The starting design was a nanobody modeled against a carrier domain-containing protein from Streptomyces. Its framework and CDR3 covered a largely helical face of the target, while CDR1 and CDR2 lay along the edge of that face and an adjoining loop.

Target sequence: MTAGPRAGELTEPYERRIAEIWTAALGVPVTTAGHDFFAGGGDSFQAALATAQVRREWGLEITVQLLIDHPVVGDFADRVAQFVEEQ

Starting design: EVQLVESGGGLVQPGGSLRLSCAASGFTISDYYMSWVRQAPGKGLEWIGEILLNGDTFYNPSLKSLVTISRDNSKNTLYLQMNSLRAEDTATYYCTADKLDYNPNIGQFDYWGQGTTVTVSS

This is the structural model for those sequences.
């Protein structure tokens, strides 16, 4: 069951784990579902590192483009969850 | 043992072109996500682009018009073609390889080359 608006808390297992992955790649805490990877100071190398870990974590063939298209952590997590369930 | 060795760096004039090579040994490059990354002097790392297992390529939007990534599976070699080079393209260029395996080290690619240096200067 997903939480409400993206500005709120991290409530989904995918959101929480992806927030941890983004935190490690960015070197700053990602603590809300509304965190924007790039507006929050992230760069292309950090996005590539985060994407690589998501690939490894869930066995997905995603690219950095997914993060570029869905830079808010909650939105990104929804897309990852969708891909995992489609496998 | 896995090894990535970049070559083809050197001095090039502004507006010029250069092709970098990344020779891989110890693994088959088409089984890995391969990418190019660069670091300009005194700057952080910048992701250039990647080639997926199926051969599709994706690029940093800020560099898309300047670079092309390709691979030659028969030579187990990854390439970076760079065109219309400018002073800001002066950097050490690295190739990387990443595999769909469990890896507890978030923030790292599995394998890195030693890098090759490109200097764009008149």
């Amino acid at each position: 069951m997903t939480a409400g608006p993206r500005a709120g808390e991290l409530t989904e297992p995918y959101e929480r784990r992806i927030a941890e992955i983004w935190t490690a790649a960015l070197g700053v805490p990602v603590t809300t579902a509304g965190h924007d990877f790039f507006a929050g100071g992230g760069d292309s190398f950090q996005a590539a590192l985060a994407t690589a870990q998501v690939r490894r974590e869930w066995g997905l063939e995603i690219t950095v483009q997914l993060l570029i298209d869905h830079p808010v952590v909650g939105d990104f997590a929804d897309r990852v969850a969708q891909f995992v369930e489609e496998q | 043992e896995v090894q990535l060795v970049e070559s083809g760096g050197g001095l090039v004039q502004p507006g010029g072109s250069l092709r970098l090579s990344c020779a891989a040994s110890g693994f088959t490059i088409s089984d890995y996500y391969m990418s190019w990354v660069r670091q300009a002097p005194g700057k952080g790392l910048e992701w250039i682009g990647e080639i997926l297992l199926n051969g599709d390529t994706f690029y940093n939007p800020s560099l898309k018009s300047l670079v092309t990534i390709s691979r030659d599976n028969s030579k187990n070699t990854l390439y970076l073609q760079m065109n219309s080079l400018r002073a800001e393209d002066t950097a050490t260029y690295y190739c990387t390889a990443d595999k769909l395996d469990y890896n507890p080290n978030i923030g790292q690619f599995d394998y890195w080359g030693q890098g090759t240096t490109v200097t764009v200067s008149s």

All structures and binding effects described here were computed, and none was tested experimentally. Residues are numbered sequentially along each chain, not by an antibody scheme.

The binder's Val37, Leu45, Phe109 and Trp112 gathered around target Phe45. Beside this hydrophobic cluster, binder Glu50 and Asp98 formed salt bridges with target Arg55 and Arg56, respectively. Each new design was made from the best so far, called the baseline, and compared with it.

The first replacement, p.Leu53Ile, changed a CDR2 leucine that grazed target Glu61. It probably made no real difference to predicted affinity. Ile53 held no consistent contact, suggesting that neither isomer offered the glutamate much, and leucine stayed.

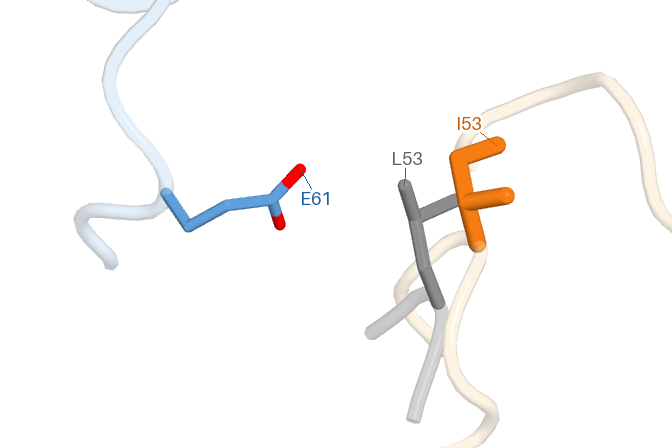
The p.Leu53Ile site beside target Glu61, with the old side chain gray, the new one orange and the target residue blue. Each close-up shows one of several predicted models, with close polar atoms joined by dashes; the discussion ignores those that don't recur across predictions.

In CDR3, p.Phe109Met replaced a ring that rested on target Phe45, Ala48, Leu49 and Ala52. Predicted engagement faded. Methionine kept only Leu49 of these, and binder Leu52 and Leu100 also lost contacts. A flexible chain apparently could not cover the helix as the ring had.

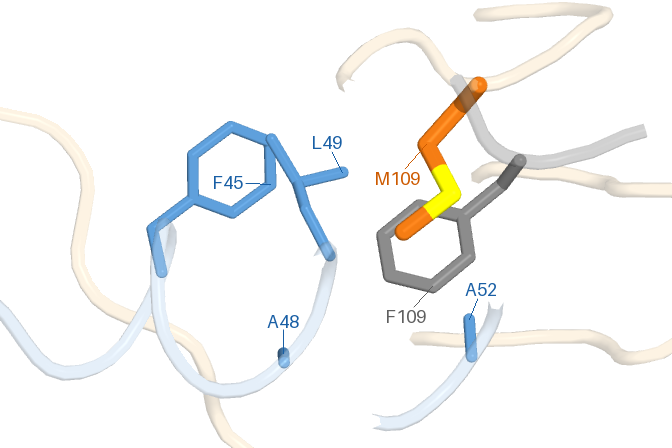
The p.Phe109Met site with target Phe45, Ala48, Leu49 and Ala52.

The next design combined p.Phe109Val, at the same ring, with p.Ile106Met, at a CDR3 residue lying against target Ile21, Ala24 and Gln53. It was predicted to be a worse binder. Met106 preserved those contacts, but Val109 only brushed target Leu49, and the binder shifted. The missing ring was the likelier cause, although this design could not separate the two replacements.

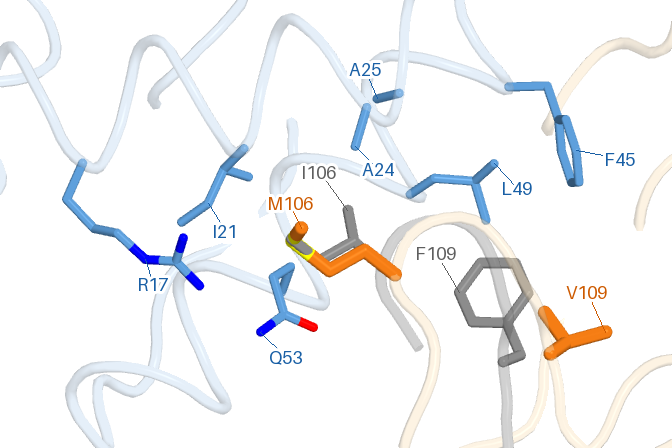
The p.Ile106Met and p.Phe109Val sites among target residues including Ile21, Ala24, Phe45, Leu49 and Gln53.

In CDR2, p.Phe58His exchanged a ring that leaned on target Thr63. It yielded a tighter predicted binder and became the baseline. His58 leaned on the same threonine, so the contacts did not explain the gain, though a polar ring may suit a hydroxyl-bearing neighbor.

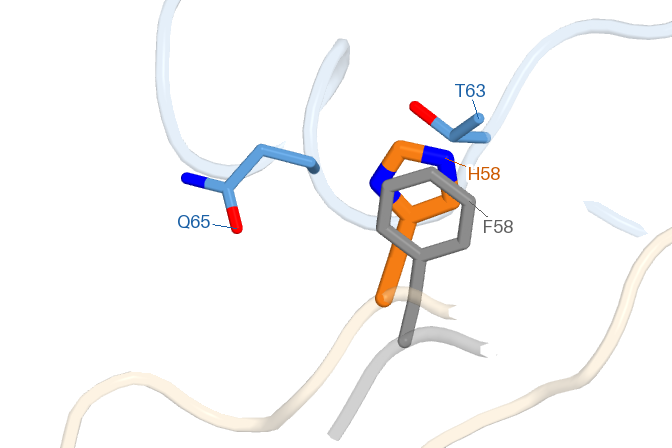
The p.Phe58His site with target Thr63 and Gln65.

The replacement p.Asn103His altered a CDR3 residue lying against target Arg56. Predicted affinity hardly changed, and asparagine stayed. Histidine kept the contact. Elsewhere, a gained contact with target Ile21 may have offset losses that included binder Gln108's backbone hydrogen bond to target Arg56.

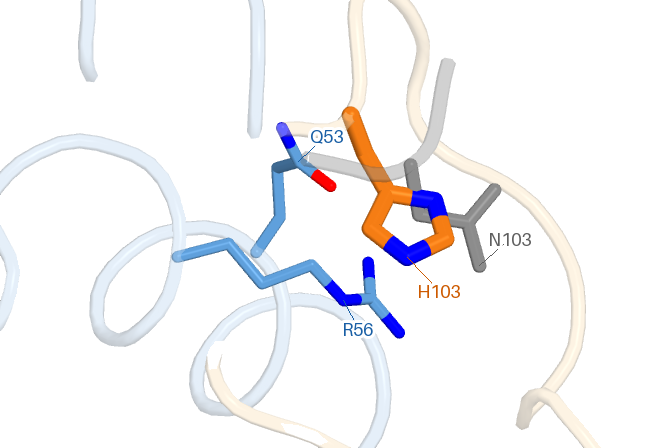
The p.Asn103His site with target Gln53 and Arg56.

Next, p.Lys99Asp reversed a CDR3 charge at the fringe of target Arg56. Modeled engagement remained steady, and the baseline stood. Aspartate might have attracted the arginine, but it seemingly stayed too peripheral to pair with it.

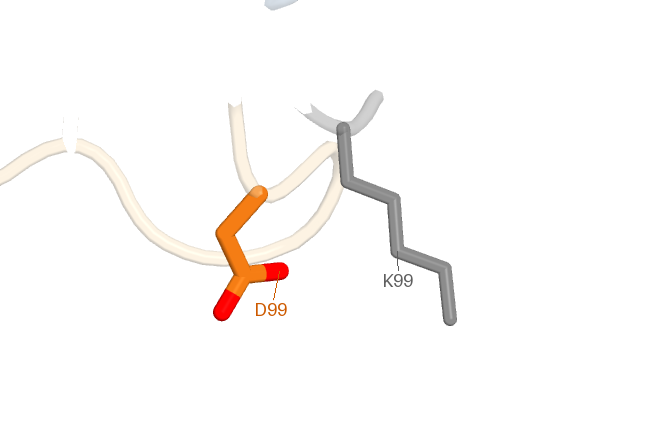
The p.Lys99Asp site, with no target residue near enough to draw.

Tried alone, p.Phe109Val removed the ring spanning target Phe45, Ala48, Leu49 and Ala52. The prediction was a far worse binder. Valine merely skimmed target Phe45 and Leu49, and binder Gln108 lost its hydrogen bond. Together with the methionine result, this suggested that hydrophobicity without aromatic breadth was insufficient.

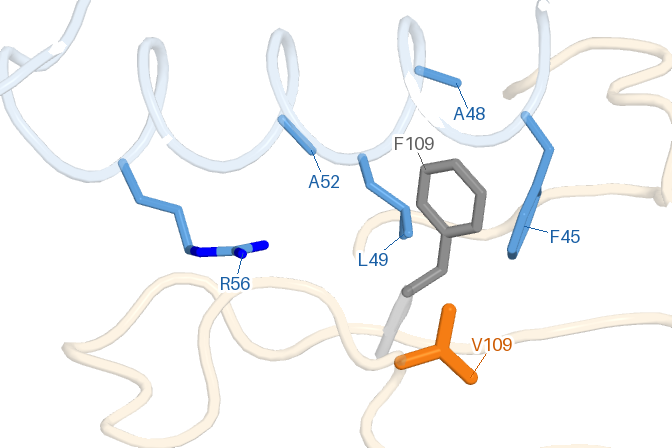
The p.Phe109Val site with target Phe45, Ala48, Leu49, Ala52 and Arg56.

In CDR2, p.Glu50Trp replaced a glutamate that paired with target Arg55 and hydrogen-bonded to the backbone of target Val64. It yielded a much looser predicted binder. No reliable arrangement of the complex emerged; plausibly, the bulky indole crowded the site while removing its polar bonds.

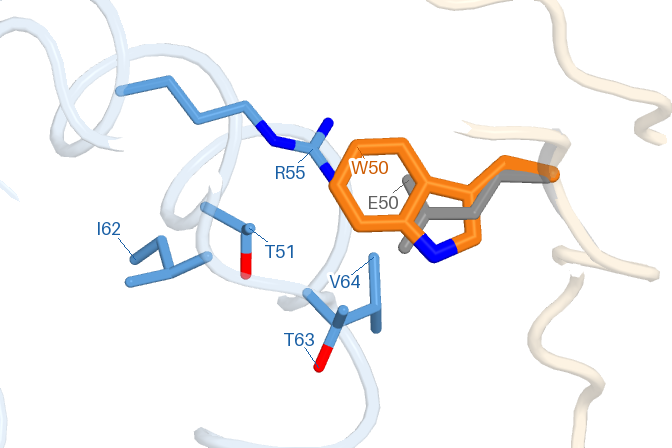
The p.Glu50Trp variant laid onto the baseline pose, near target Arg55, Thr63 and Val64.

The replacement p.Asn105Gln lengthened a CDR3 amide that scarcely reached target Arg56. Computed affinity was about the same, so it was not kept. Glutamine remained equally marginal, which probably explained the indifference.

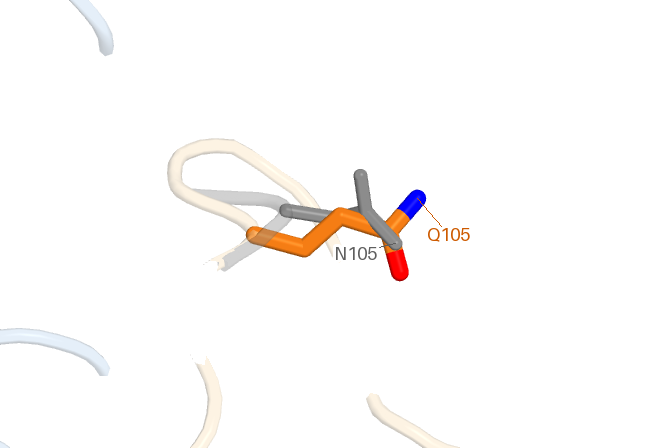
The p.Asn105Gln site, with no target residue within drawing range.

With p.Asp98Lys, the CDR3 partner of target Arg56 became positively charged. Predicted engagement faded sharply. The binder could no longer be placed with confidence, consistent with a salt bridge giving way to repulsion. Charge appeared to matter much more here than at neighboring position 99.

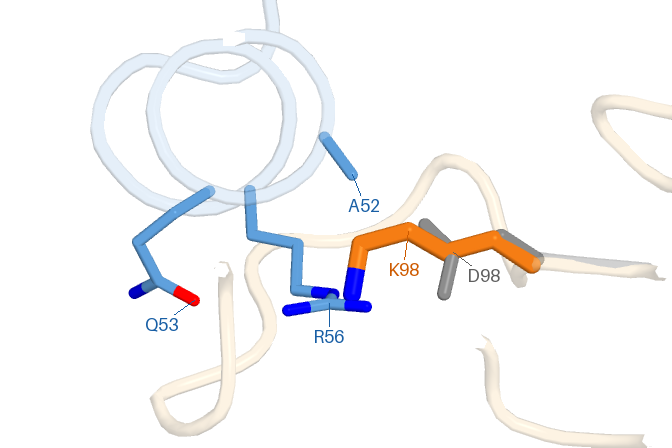
The p.Asp98Lys variant laid onto the baseline pose, near target Ala52, Gln53 and Arg56.

Another design paired p.Tyr33Ile, at a CDR1 tyrosine then resting on target Arg55 and Glu61, with p.Leu53Thr, at the leucine grazing that glutamate. It was predicted to be a better binder, and both replacements entered the baseline. Ile33 retained the tyrosine's contacts, while Thr53 settled against target Glu61 and formed hydrogen bonds with it, including one involving the backbone. Threonine offers a hydroxyl that leucine and isoleucine lack, and the smaller residue at binder position 33 may have let it approach. Neither replacement could be credited alone.

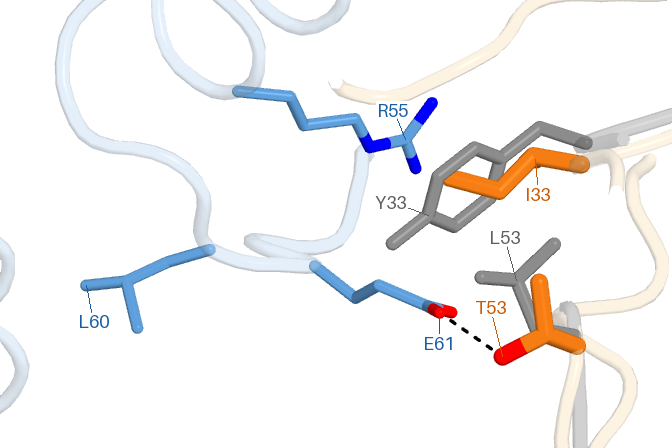
The p.Tyr33Ile and p.Leu53Thr sites with target Arg55, Leu60 and Glu61.

Then p.Leu52Arg, at a CDR2 leucine touching target Thr63, was combined with p.Asn105Gln, at the margin of target Gln53 and Arg56. The pair yielded a far looser binder in the model. Arg52 reached target Glu61 and Thr63, Gln105 made no lasting contact, and binder Glu50 lost its hold on target Val64. Because p.Asn105Gln had earlier been neutral, the long, charged arginine was the likelier cause.

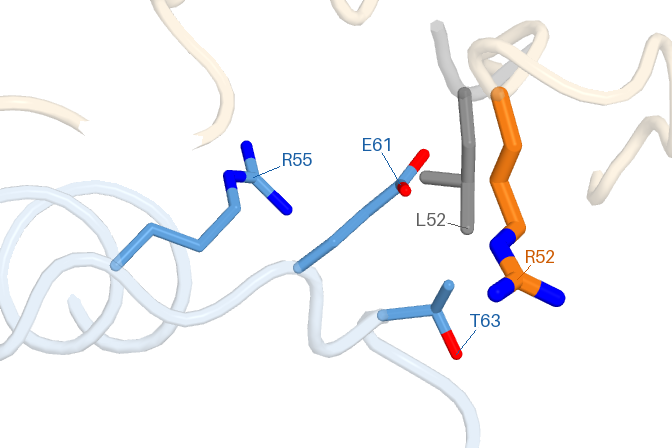
The p.Leu52Arg site with target Arg55, Glu61 and Thr63.

In CDR3, p.Tyr102Glu replaced a tyrosine that brushed target Arg56. The prediction showed no real difference in affinity, and tyrosine stayed. Glutamate found no stable partner, again suggesting that an acid merely near the arginine added little.

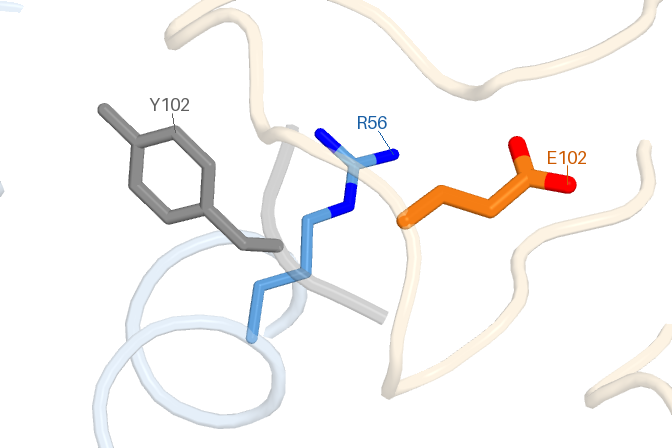
The p.Tyr102Glu site with target Arg56.

The next design joined p.Ile33Tyr, at the isoleucine contacting target Arg55 and Glu61, with p.Asp101Ile, at a CDR3 residue on the outskirts of target Arg56. Modeled engagement fell steeply. Ile101 stayed peripheral, Tyr33 kept only target Arg55, and binder Thr53 lost its hydrogen bonds to target Glu61. This fitted the idea that tyrosine obstructed the threonine, although removing the aspartate may also have contributed.

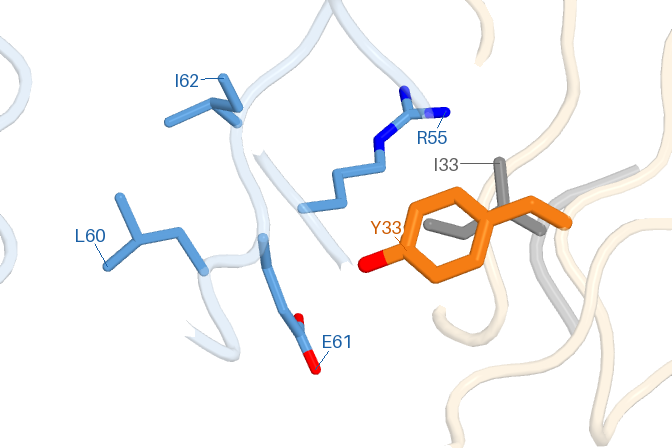
The p.Ile33Tyr site with target Arg55, Leu60, Glu61 and Ile62.

On this baseline, p.Glu50Trp replaced a glutamate that now nestled against target Val64 in addition to making its earlier polar bonds. The design was predicted to be a far worse binder. Again no dependable pose emerged, suggesting that the changes nearby had not made the site hospitable to tryptophan.

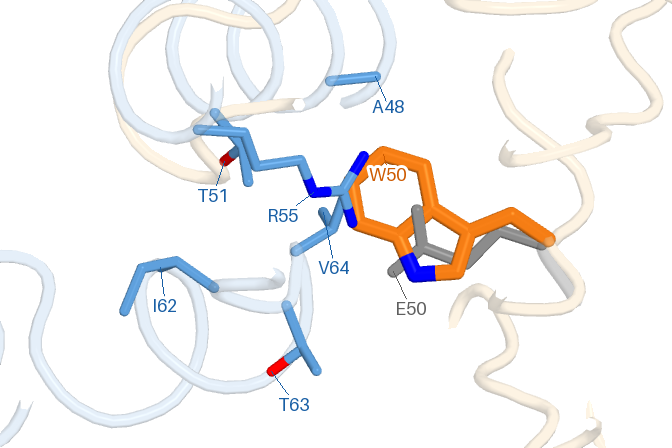
The p.Glu50Trp variant laid onto the baseline pose, near target Ala48, Arg55, Thr63 and Val64.

The replacement p.Ile33Asn put a polar amide where isoleucine met target Arg55 and Glu61. It yielded a looser predicted binder. Asn33 only grazed the arginine, and binder Glu50 and Thr53 lost hydrogen bonding. Isoleucine's nonpolar bulk had probably supported these neighbors.

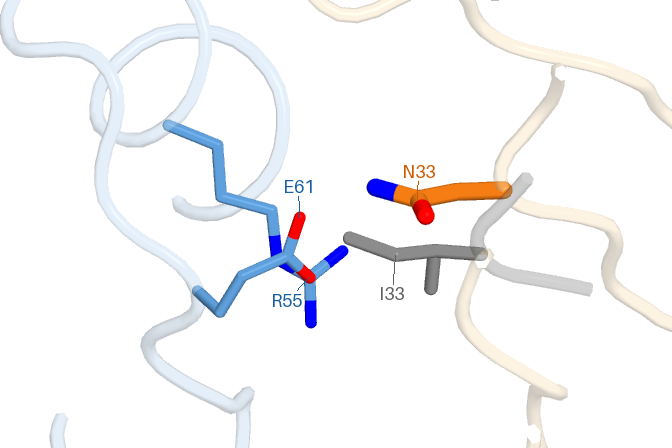
The p.Ile33Asn site with target Arg55 and Glu61.

In CDR3, p.Leu100Trp enlarged a residue lying on target Arg55 and Glu61. The prediction was a gain in affinity, and this design became the baseline. The indole kept both contacts and extended over target Gly59 and Leu60, probably benefiting from the open surface a glycine leaves. Binder Glu50 lost its salt bridge with target Arg55 but gained a hydrogen bond to the backbone of target Gln65.

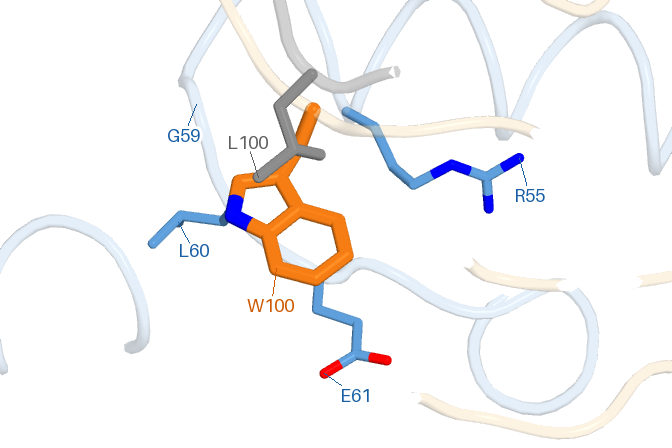
The p.Leu100Trp site with target Arg55, Gly59, Leu60 and Glu61.

In CDR2, p.Leu52Phe enlarged the leucine resting on target Thr63. Predicted engagement weakened. Phenylalanine touched target Glu61, Ile62 and Thr63, and binder Glu50 regained its salt bridge. However, Glu50 lost its packing against target Val64 and its bond to target Gln65, while binder Thr53 sat less snugly on target Glu61. As with arginine, extra bulk seemed to buy contacts at the neighbors' expense.

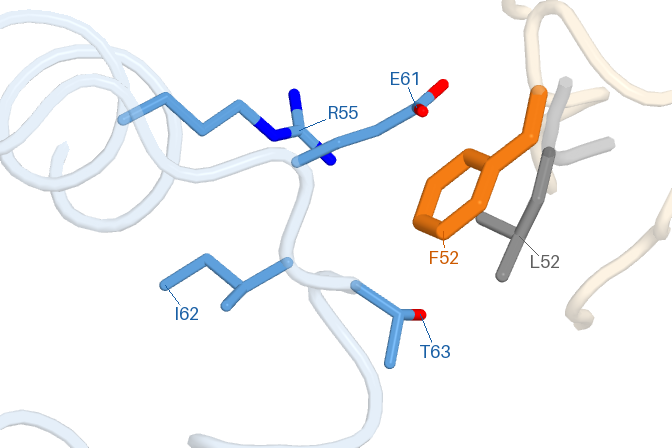
The p.Leu52Phe site with target Arg55, Glu61, Ile62 and Thr63.

The best design overall carried p.Tyr33Ile, p.Leu53Thr, p.Phe58His and p.Leu100Trp. It was predicted to bind far better than the starting design, with a confidently modeled interface.

Final design: EVQLVESGGGLVQPGGSLRLSCAASGFTISDYIMSWVRQAPGKGLEWIGEILTNGDTHYNPSLKSLVTISRDNSKNTLYLQMNSLRAEDTATYYCTADKWDYNPNIGQFDYWGQGTTVTVSS

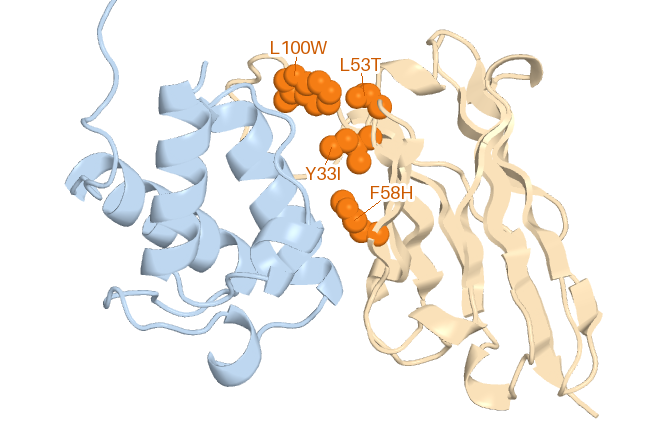
The final complex, with the target pale blue, the binder pale orange and the side chains that differ from the start as orange spheres.

For this target, the predictions favored a broad aromatic ring at binder position 109, alongside the unvaried Val37, Leu45, Trp47 and Trp112, over the helix bearing target Phe45. They favored an acid at binder position 98, which ultimately paired with both target Arg55 and Arg56. Along the target's loop and the start of the following helix, they favored binder Glu50 for hydrogen bonds to the backbone, compact nonpolar Ile33 together with hydroxyl-bearing Thr53, moderately sized Leu52, a polar ring in His58 and a wide indole in Trp100.

The predictions disfavored smaller nonaromatic residues at binder position 109, lysine at 98, tryptophan at 50, larger side chains at 52 and asparagine at 33, and probably also Tyr33 alongside Thr53. The single replacements tried at 99, 102, 103 and 105 offered no clear predicted benefit.